The binding site on this archaeal peroxiredoxin posed a mixed chemical problem: a largely helical patch of methionine, alanine and other nonpolar side chains lay beside lysine and glutamate residues. A binder had to cover the nonpolar surface without burying charges that lacked a polar partner. The binder here was an antibody Fv, numbered sequentially along each chain. All structures were modelled, and every effect was inferred by comparing computed interfaces rather than measured.

Target sequence: MMTMETTRSEVRKKNKLVLVVSKGTLDGAYPAFILATTAAAQGMDVYMYFTFGGMKLLTKGQLENLSTSKDLGLTTEQLKELVARGGMPTIDQMLKMAAEAGVHINACSPTMKLFGTTKENLVLPEADVVGASTFLEWASDPDAITLFI

Starting design: VH: EVQLQESGPSLVKPSQTLSLTCSVTGDSIRGRYWSWIRKFPGNKLEYMGYISSGGSTYYHPSLKSRISITRDTSKNQYYLQLNSVTTEDTATYYCARPPQIYWGQGTSVTVSS VL: DIVLTQSPATLSVTPGDSVSLSCRASQSVWKYLHWYQQKSHESPRLLIKYAEILDSGIPSRFSGSGSGTDFTLSINSVETEDFGMYFCQQLYKYPYTFGGGTKLEIK

Backbone model:
């Protein structure tokens, strides 16, 4: 048998996206929200889990003032100008659009305790506050794509 | 499958309150956003507002003083209240699940004496 | 408010023709634009999500393109069931707004 078609396993379609969002930089936030909103538009069930640096993206006063990764080679002002010139939404808008599209927005409970962040400090009152065990329940789904960003 | 159905009066007198119900089947209304949209004579569509998964509301600025969107999760329904109606509120009213993927059948409301 | 201008207001065609409908936004809405079809006495039917993503169950003769301010809905080889109204909607900034519509009618 010289062909590679001897396997008859069912091709499994991924219908869930699980994102750990650990970076609170402007250039880290855009890929996270673009993937989340695009997956939701394609009919996937999407979970975002914001931890450590990523918590800035959910926190009042912080998501408006994100830093930019030094590896990018652009200043934050330069990146903001490129984004605005391209007509891309702000991170605040991207977060609201994700929530409206049904993306599950989740704040890491241990991070909130570590940083002293309260639920009242969160931009979205509908955001859930959950721990790593809840994240692992989503990530354990064999139909899930799980990404750490 | 998600289905939405509007119900309520087809005729309302000027200065009264228009009250409509959206009944949802195939999904729980808890955990998602729910909206109202209306279509005027002449094919003009207006996004009226929403109730969020957490119960917060957004209303079109021109309606903000007169509109209320509420929900009852135990009945899997959400509601539109529009106060002090005039003939200019004559329209077909739709409930819809954002980002407007699912629409109800629509209910025609005439405001006249 | 973001104004969406649809053109033409009416488009008369013969079944089998290919057509393009235009939606122009008064400011950038990036990719956050939907296209709907509405036939008489029916609710709007979603065709295209986020400028270019075909909704489930919509025939492949429909396609969408554009970003920013200029958007196009294309119908390859119009069929008799395609006649009706077509609306665009921006989902970029509240209040969400709709275009005035294009009527696609038989010549």
């Amino acid at each position: 048998m010289m062909t590679m078609e001897t396997t008859r396993s069912e091709v499994r379609k991924k219908n869930k996206l699980v994102l750990v969002v650990s970076k609170g930089t402007l250039d880290g936030a855009y890929p996270a929200f673009i993937l989340a909103t695009t997956a939701a538009a394609q009919g996937m069930d999407v979970y975002m889990y914001f931890t450590f640096g990523g918590m800035k993206l959910l926190t009042k006063g912080q998501l408006e003032n994100l830093s930019t990764s030094k590896d990018l080679g652009l200043t934050t002002e330069q990146l903001k100008e490129l984004v605005a010139r391209g007509g891309m939404p702000t991170i605040d808008q991207m977060l609201k659009m994700a929530a409206e599209a049904g993306v599950h927005i989740n704040a890491c409970s241990p991070t909130m305790k570590l940083f002293g962040t309260t639920k009242e400090n969160l931009v979205l009152p509908e955001a859930d506050v959950v721990g790593a065990s809840t994240f692992l329940e989503w990530a354990s789904d064999p139909d899930a794509i799980t990404l750490f960003i | 499958e998600v289905q939405l159905q509007e119900s309520g009066p087809s005729l309302v007198k000027p200065s009264q309150t228009l009250s409509l119900t959206c009944s949802v089947t195939g999904d729980s209304i808890r955990g998602r956003y729910w909206s109202w949209i209306r279509k005027f004579p002449g094919n003009k569509l207006e996004y009226m507002g929403y109730i969020s998964s957490g119960g917060s509301t957004y209303y079109h600025p021109s309606l903000k003083s007169r509109i209320s969107i509420t929900r009852d999760t135990s009945k899997n329904q959400y509601y539109l209240q529009l106060n002090s109606v005039t003939t200019e509120d004559t329209a077909t009213y739709y409930c819809a699940r954002p980002p407007q993927i699912y629409w109800g059948q629509g209910t025609s409301v005439t405001v006249s004496s | 408010d973001i104004v969406l201008t649809q053109s033409p207001a009416t488009l008369s065609v013969t079944p089998g023709d290919s057509v393009s409908l235009s939606c122009r936004a008064s400011q950038s809405v990036w990719k956050y634009l939907h296209w709907y079809q509405q036939k008489s006495h029916e609710s709007p039917r979603l065709l295209i999500k986020y400028a270019e993503i075909l909704d489930s169950g919509i025939p492949s003769r429909f396609s969408g393109s554009g970003s920013g301010t200029d958007f196009t809905l294309s119908i390859n080889s119009v069929e008799t069931e395609d006649f009706g109204m077509y609306f665009c909607q921006q989902l970029y900034k509240y209040p969400y707004t709709f275009g005035g519509g294009t009527k696609l009618e038989i010549k």

In the starting design, which served as the first baseline, light-chain Trp30 lay against target Ile34, Gly87, Met88, Pro89 and Met94, and light-chain Tyr32 against target Pro89 and Met97. Light-chain Tyr94 and Tyr96 both hydrogen-bonded to target Glu100. Heavy-chain Tyr33 rested on target Ala99 and Glu100 and hydrogen-bonded to Glu126.

Introducing heavy-chain serine 53 to glycine, light-chain isoleucine 53 to valine and light-chain tyrosine 96 to asparagine sharply lowered predicted affinity. No reliable pose emerged. The serine and isoleucine had only grazed the target, whereas the tyrosine had both packed against and hydrogen-bonded to target Glu100. The shorter asparagine was a plausible cause, but its effect was not isolated.

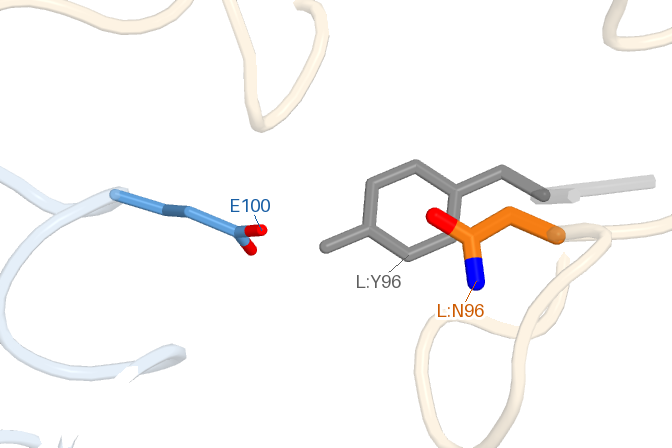
Light-chain tyrosine 96 to asparagine beside target Glu100, with the old side chain gray, the new one orange and target residues blue. Here and below, any dashes link polar atoms that lie close in one sampled model; the text goes by what most predictions agree on, which may be fewer bonds.

The variant combining heavy-chain arginine 32 to glutamate, light-chain serine 28 to asparagine and light-chain tryptophan 30 to isoleucine showed a large predicted loss of affinity. Its position on the target could not be assigned with confidence. The arginine and serine had been peripheral, so suspicion fell on removing the broad indole ring, which had covered nonpolar surface around target Pro89 that isoleucine probably could not span.

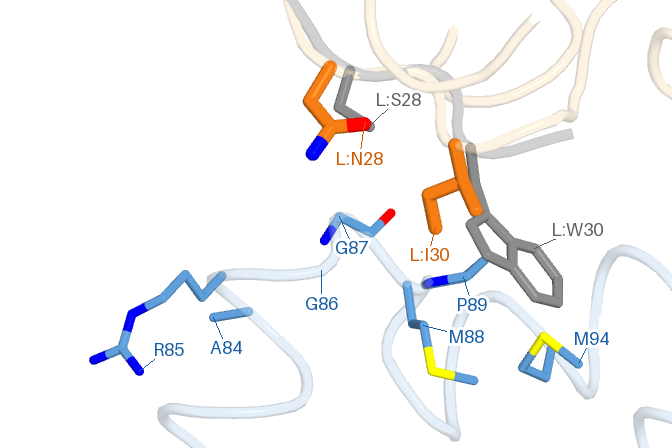
Light-chain tryptophan 30 to isoleucine and serine 28 to asparagine, overlaid on the baseline pose near target Gly87, Met88, Pro89 and Met94.

Heavy-chain tyrosine 33 to isoleucine was judged strongly detrimental to predicted binding. This single substitution left no dependable pose. Isoleucine remained hydrophobic but presumably lacked the reach and hydroxyl needed to lie across target Ala99 and Glu100 while bonding to Glu126.

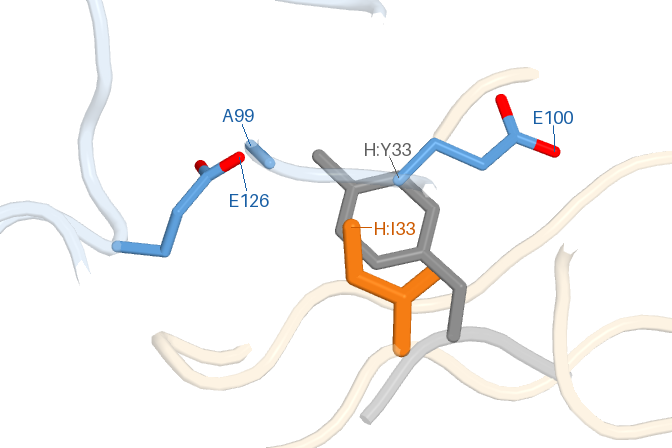
Heavy-chain tyrosine 33 to isoleucine near target Ala99, Glu100 and Glu126.

With heavy-chain serine 52 to alanine, predicted affinity stayed about level with the baseline. Both side chains merely brushed target Glu126, suggesting that the hydroxyl contributed little. The baseline was retained.

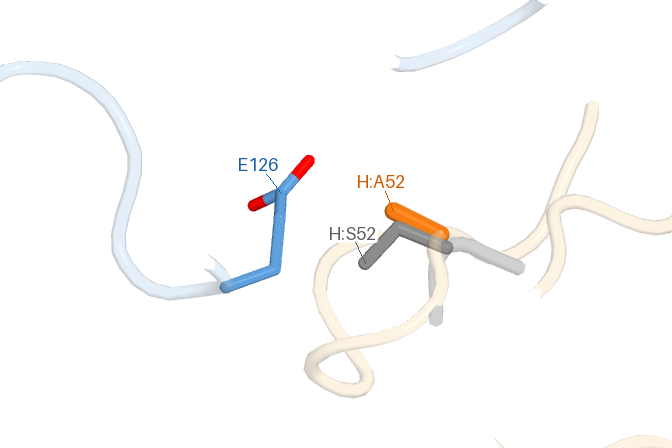
Heavy-chain serine 52 to alanine beside target Glu126.

Together, heavy-chain glycine 54 to serine, heavy-chain glutamine 100 to methionine and light-chain tyrosine 96 to histidine boosted predicted affinity. The serine packed against target Pro125 and Glu126, where glycine had hardly made contact. Heavy-chain position 100 had no persistent contact in either form, and the histidine gave up the tyrosine's hydrogen bond to target Glu100. Elsewhere, new packing joined heavy-chain Arg32 to target Gly102, heavy-chain Tyr33 to target Lys96, and light-chain Tyr94 to target Glu100. Closer seating may have outweighed the lost bond, although no one substitution could be credited. All three entered the baseline.

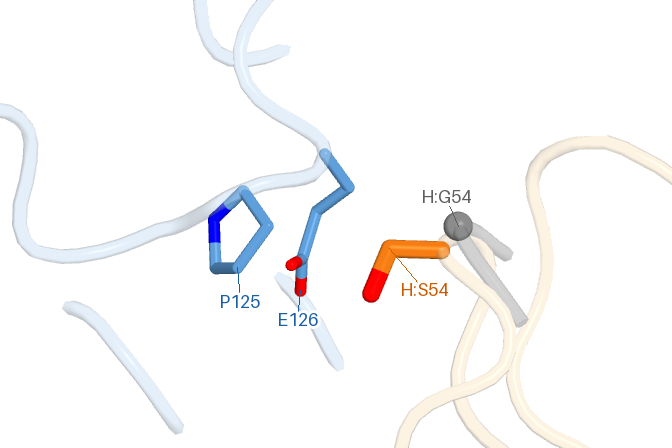
Heavy-chain glycine 54 to serine beside target Pro125 and Glu126.

Introducing light-chain tyrosine 94 to phenylalanine greatly lowered predicted affinity. Without the hydroxyl, the hydrogen bond to target Glu100 disappeared and the ring scarcely reached that residue. Heavy-chain Tyr33 also lost packing against target Lys96 and Glu126. New contacts, including a salt bridge from heavy-chain Arg32 to target Asp45, did not compensate. With light-chain Tyr96 already replaced, this hydroxyl may have been the carboxylate's key remaining partner.

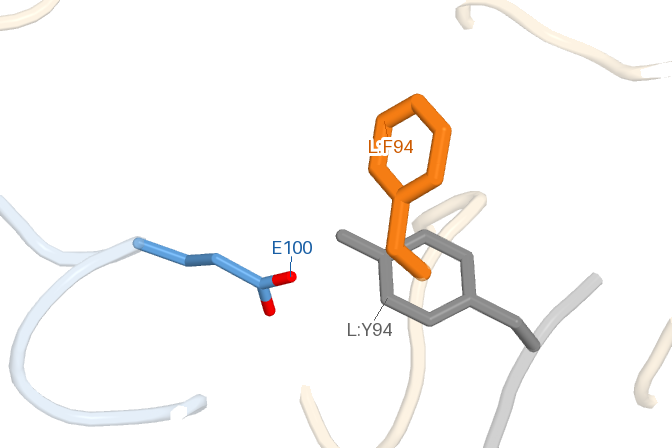
Light-chain tyrosine 94 to phenylalanine beside target Glu100.

The heavy-chain serine 54 to alanine variant gave predicted parity with the baseline. Alanine kept the packing against target Pro125 and Glu126, implying that a small side chain sufficed without a hydroxyl. Serine was kept.

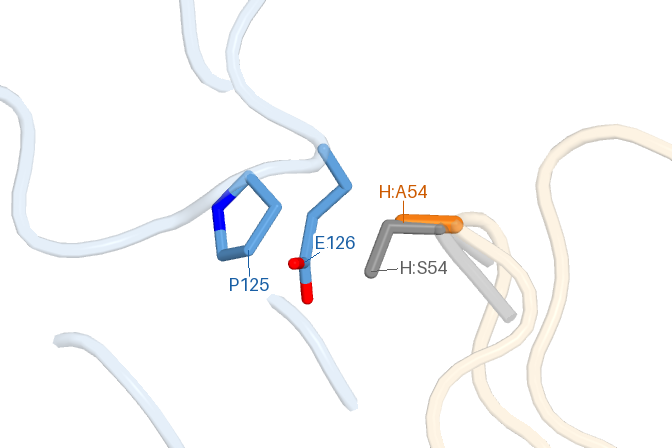
Heavy-chain serine 54 to alanine beside target Pro125 and Glu126.

Heavy-chain serine 54 to aspartate, light-chain tyrosine 32 to aspartate and light-chain leucine 91 to lysine were jointly judged highly detrimental to predicted binding. No convincing pose was found. In the baseline geometry, one new carboxylate would have faced target Glu126, while the other two charges would have approached nonpolar target Met97, which the tyrosine had covered and the leucine had skimmed. Charge repulsion and the cost of burying charges were both possible explanations.

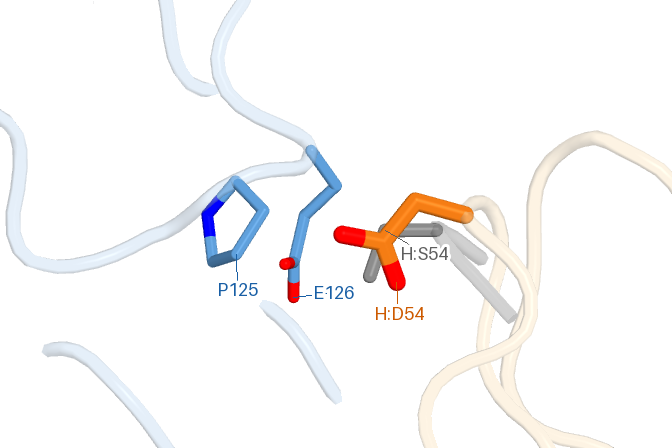
Heavy-chain serine 54 to aspartate, overlaid on the baseline pose beside target Pro125 and Glu126.

With light-chain tyrosine 92 to valine, predicted affinity rose above the baseline. Valine still packed against target Pro89, although the hydrogen bond from this position's backbone to target Gln93 was lost, as was contact between light-chain Trp30 and target Met94. In exchange, light-chain Ser28 packed against target Gly87 and hydrogen-bonded to its backbone, and heavy-chain Tyr33 gained a hydrogen bond to target Lys96. Removing the bulky ring may have let neighbouring loops settle more favorably. The valine was carried forward.

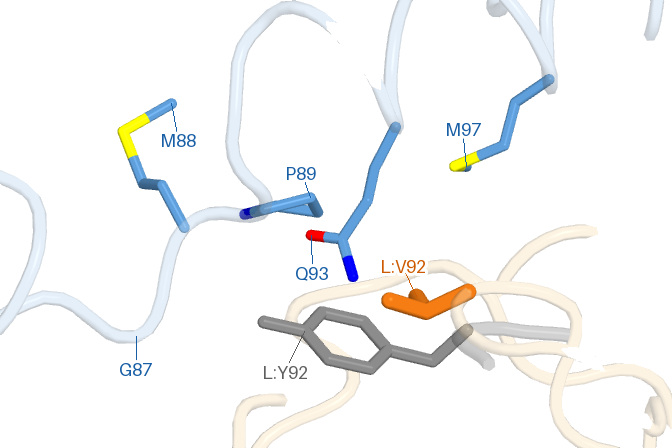
Light-chain tyrosine 92 to valine near target Gly87, Met88, Pro89, Gln93 and Met97.

The light-chain substitutions aspartate 55 to histidine, valine 92 to methionine and lysine 93 to asparagine together spared predicted affinity. Position 55 made no lasting contact before or after. The methionine kept the packing on target Pro89 and restored the backbone hydrogen bond to target Gln93, to which the asparagine also bonded. However, light-chain Tyr32 and Tyr50 lost contacts with target Thr37, and the former also left target Met94. Gains and losses apparently cancelled, and the baseline stood.

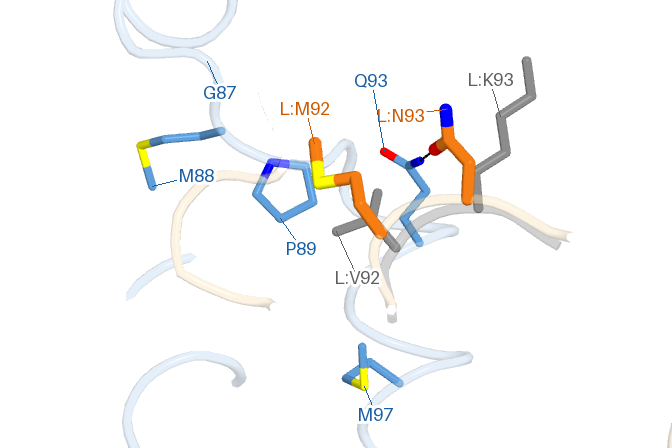
Light-chain valine 92 to methionine and lysine 93 to asparagine near target Pro89, Gln93 and Met97.

Introducing heavy-chain tyrosine 33 to threonine, serine 54 to threonine and serine 56 to alanine lowered predicted affinity. The pose shifted. Heavy-chain Thr33 made only glancing contacts in place of the tyrosine's extensive packing and hydrogen bonds to target Lys96 and Glu126. Heavy-chain Thr54 kept target Glu126 but lost Pro125, and position 56 remained marginal. Loss of the tyrosine was the likeliest cause, given the earlier isoleucine result.

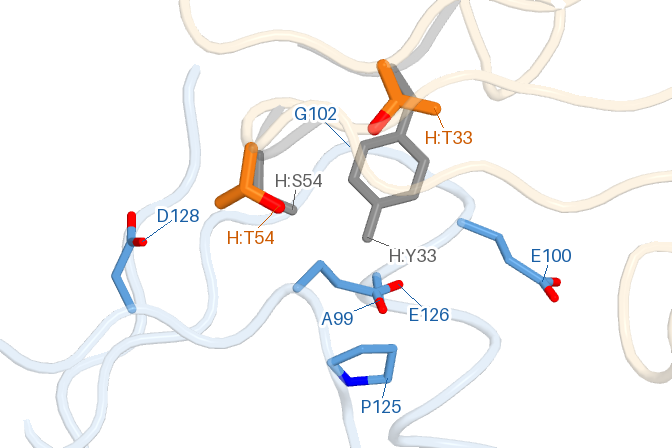
Heavy-chain tyrosine 33 to threonine and serine 54 to threonine near target Ala99, Glu100, Pro125 and Glu126, with the baseline binder overlaid on the new pose.

The variant carrying heavy-chain serine 53 to tyrosine, light-chain tryptophan 30 to arginine and light-chain tyrosine 32 to phenylalanine showed a severe predicted loss of affinity. Its pose was unresolved. Arginine would have brought charge to the nonpolar patch around target Met88 and Pro89, and phenylalanine could not have kept the tyrosine's hydrogen bond to target Thr37. The new heavy-chain ring might also have crowded target Glu126. These effects could not be separated.

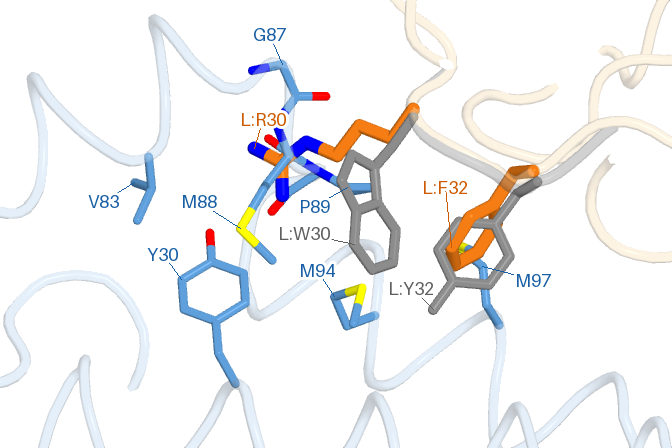
Light-chain tryptophan 30 to arginine and tyrosine 32 to phenylalanine, overlaid on the baseline pose near target Met88, Pro89, Met94 and Met97.

Light-chain tyrosine 32 to aspartate, tyrosine 50 to methionine and tyrosine 94 to alanine were collectively judged detrimental to predicted binding. The aspartate retained only target Met97, losing Thr37, Pro89 and Met94. The methionine kept target Ala41 but not Thr37, and the alanine lost the hydrogen bond to target Glu100. In the shifted pose, heavy-chain Tyr50 bonded to that glutamate instead, which may have softened the loss of three aromatic side chains.

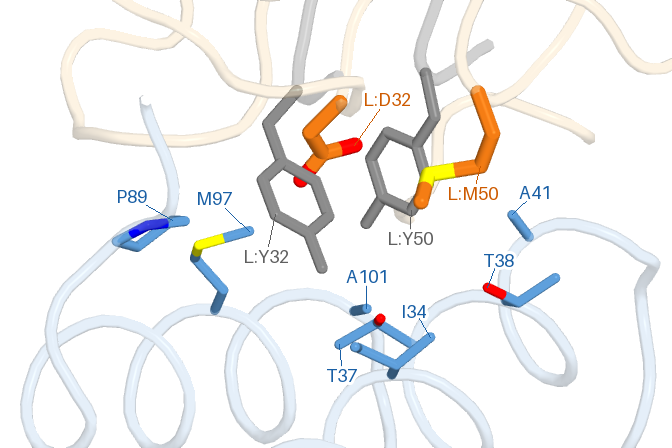
Light-chain tyrosine 32 to aspartate and tyrosine 50 to methionine near target Thr37, Ala41, Pro89 and Met97.

With light-chain lysine 93 to asparagine alone, predicted affinity remained close to the baseline. A faint contact with target Gln93 became a hydrogen bond, which perhaps only replaced bonds to water. The substitution was not adopted.

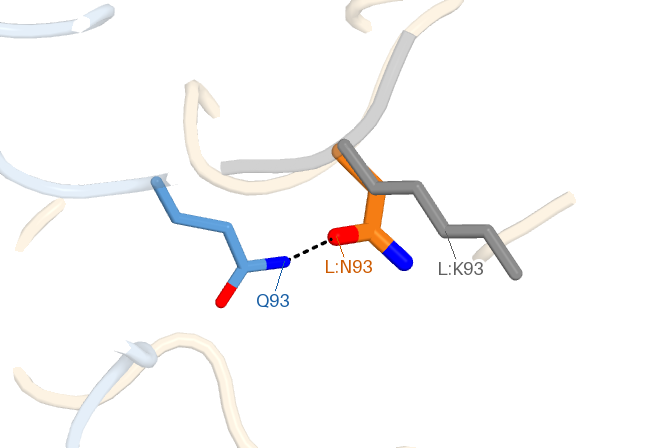
Light-chain lysine 93 to asparagine beside target Gln93.

The heavy-chain serine 54 to arginine substitution compromised predicted affinity. Arginine preserved the packing against target Pro125 and Glu126 and added a salt bridge to target Asp128, but heavy-chain Tyr33 lost its hydrogen bond to target Lys96. An ion pair at the edge apparently did not repay the disturbance of a more central contact.

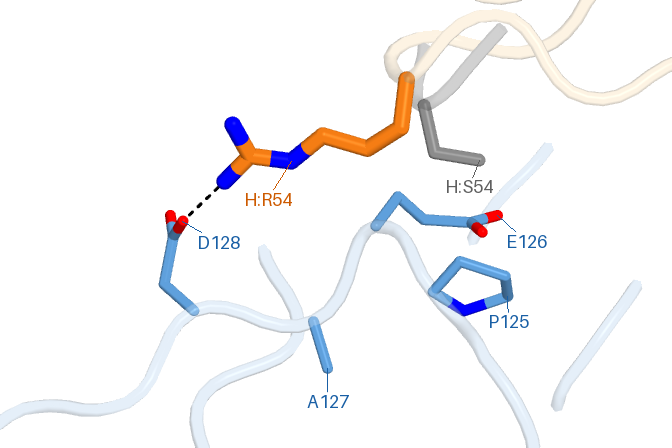
Heavy-chain serine 54 to arginine near target Pro125, Glu126 and Asp128.

Introducing heavy-chain tyrosine 33 to valine, heavy-chain serine 53 to alanine and light-chain serine 28 to glutamine markedly lowered predicted affinity. The model offered no trustworthy pose. Valine could not have reproduced the tyrosine's hydrogen bonds to target Lys96 and Glu126, consistent with the other replacements there. Glutamine may also have disrupted the close fit against target Gly87, whereas heavy-chain Ser53 had made little contact.

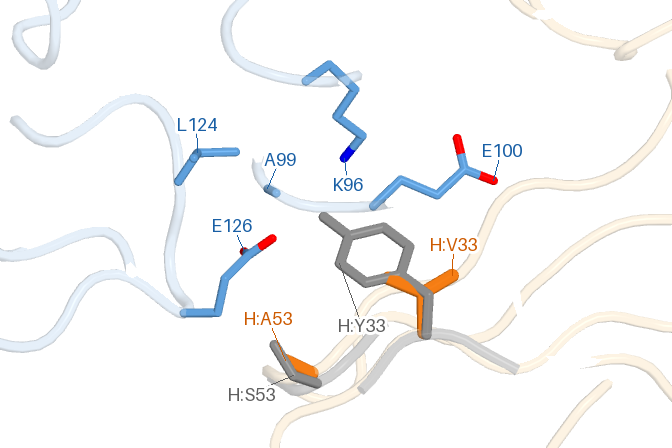
Heavy-chain tyrosine 33 to valine and serine 53 to alanine, overlaid on the baseline pose near target Lys96, Ala99, Glu100 and Glu126.

The heavy-chain proline 98 to alanine variant left predicted affinity essentially unchanged. Packing against target Glu100 dwindled, and heavy-chain Arg32 left target Gly102, so both contacts appeared to be secondary. Proline was retained.

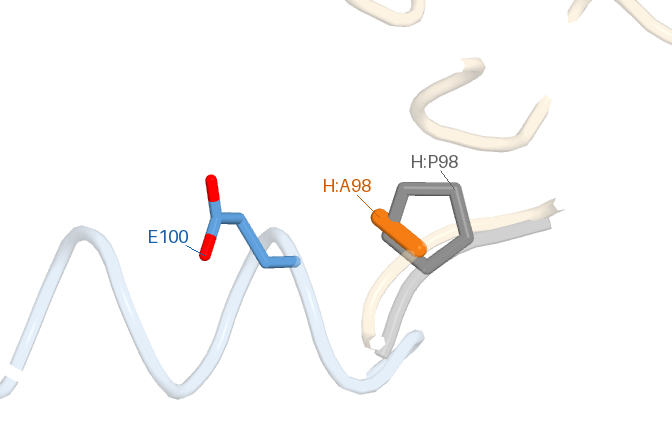
Heavy-chain proline 98 to alanine beside target Glu100.

The best design overall carried heavy-chain glycine 54 to serine and glutamine 100 to methionine, with light-chain tyrosine 92 to valine and tyrosine 96 to histidine. Its interface was modelled with confidence, and its predicted binding was far better than that of the starting design.

Final design: VH: EVQLQESGPSLVKPSQTLSLTCSVTGDSIRGRYWSWIRKFPGNKLEYMGYISSSGSTYYHPSLKSRISITRDTSKNQYYLQLNSVTTEDTATYYCARPPMIYWGQGTSVTVSS VL: DIVLTQSPATLSVTPGDSVSLSCRASQSVWKYLHWYQQKSHESPRLLIKYAEILDSGIPSRFSGSGSGTDFTLSINSVETEDFGMYFCQQLVKYPHTFGGGTKLEIK

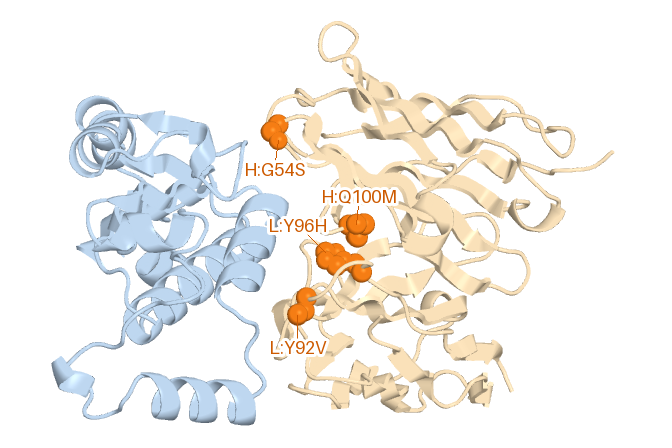
The whole final complex, with the target pale blue, the binder pale orange and side chains differing from the start shown as orange spheres.

The predictions favored tyrosines that combined packing with hydrogen bonding to the target's charged residues: heavy-chain Tyr33 for target Lys96 and Glu126, and light-chain Tyr94 for target Glu100. Single substitutions supported both. They also favored keeping light-chain Trp30 and Tyr32 over the nonpolar surface around target Pro89, although that evidence came only from combined substitutions. Compact side chains suited the flanks, with serine or alanine at heavy-chain position 54 against target Pro125, and valine rather than tyrosine at light-chain position 92. Added peripheral hydrogen bonds or salt bridges did not by themselves improve predicted affinity. The changes to avoid, on this evidence, were shortening heavy-chain Tyr33, removing the hydroxyl of light-chain Tyr94, placing a long or charged side chain at heavy-chain position 54, and probably bringing charge onto the target's methionine-rich patch.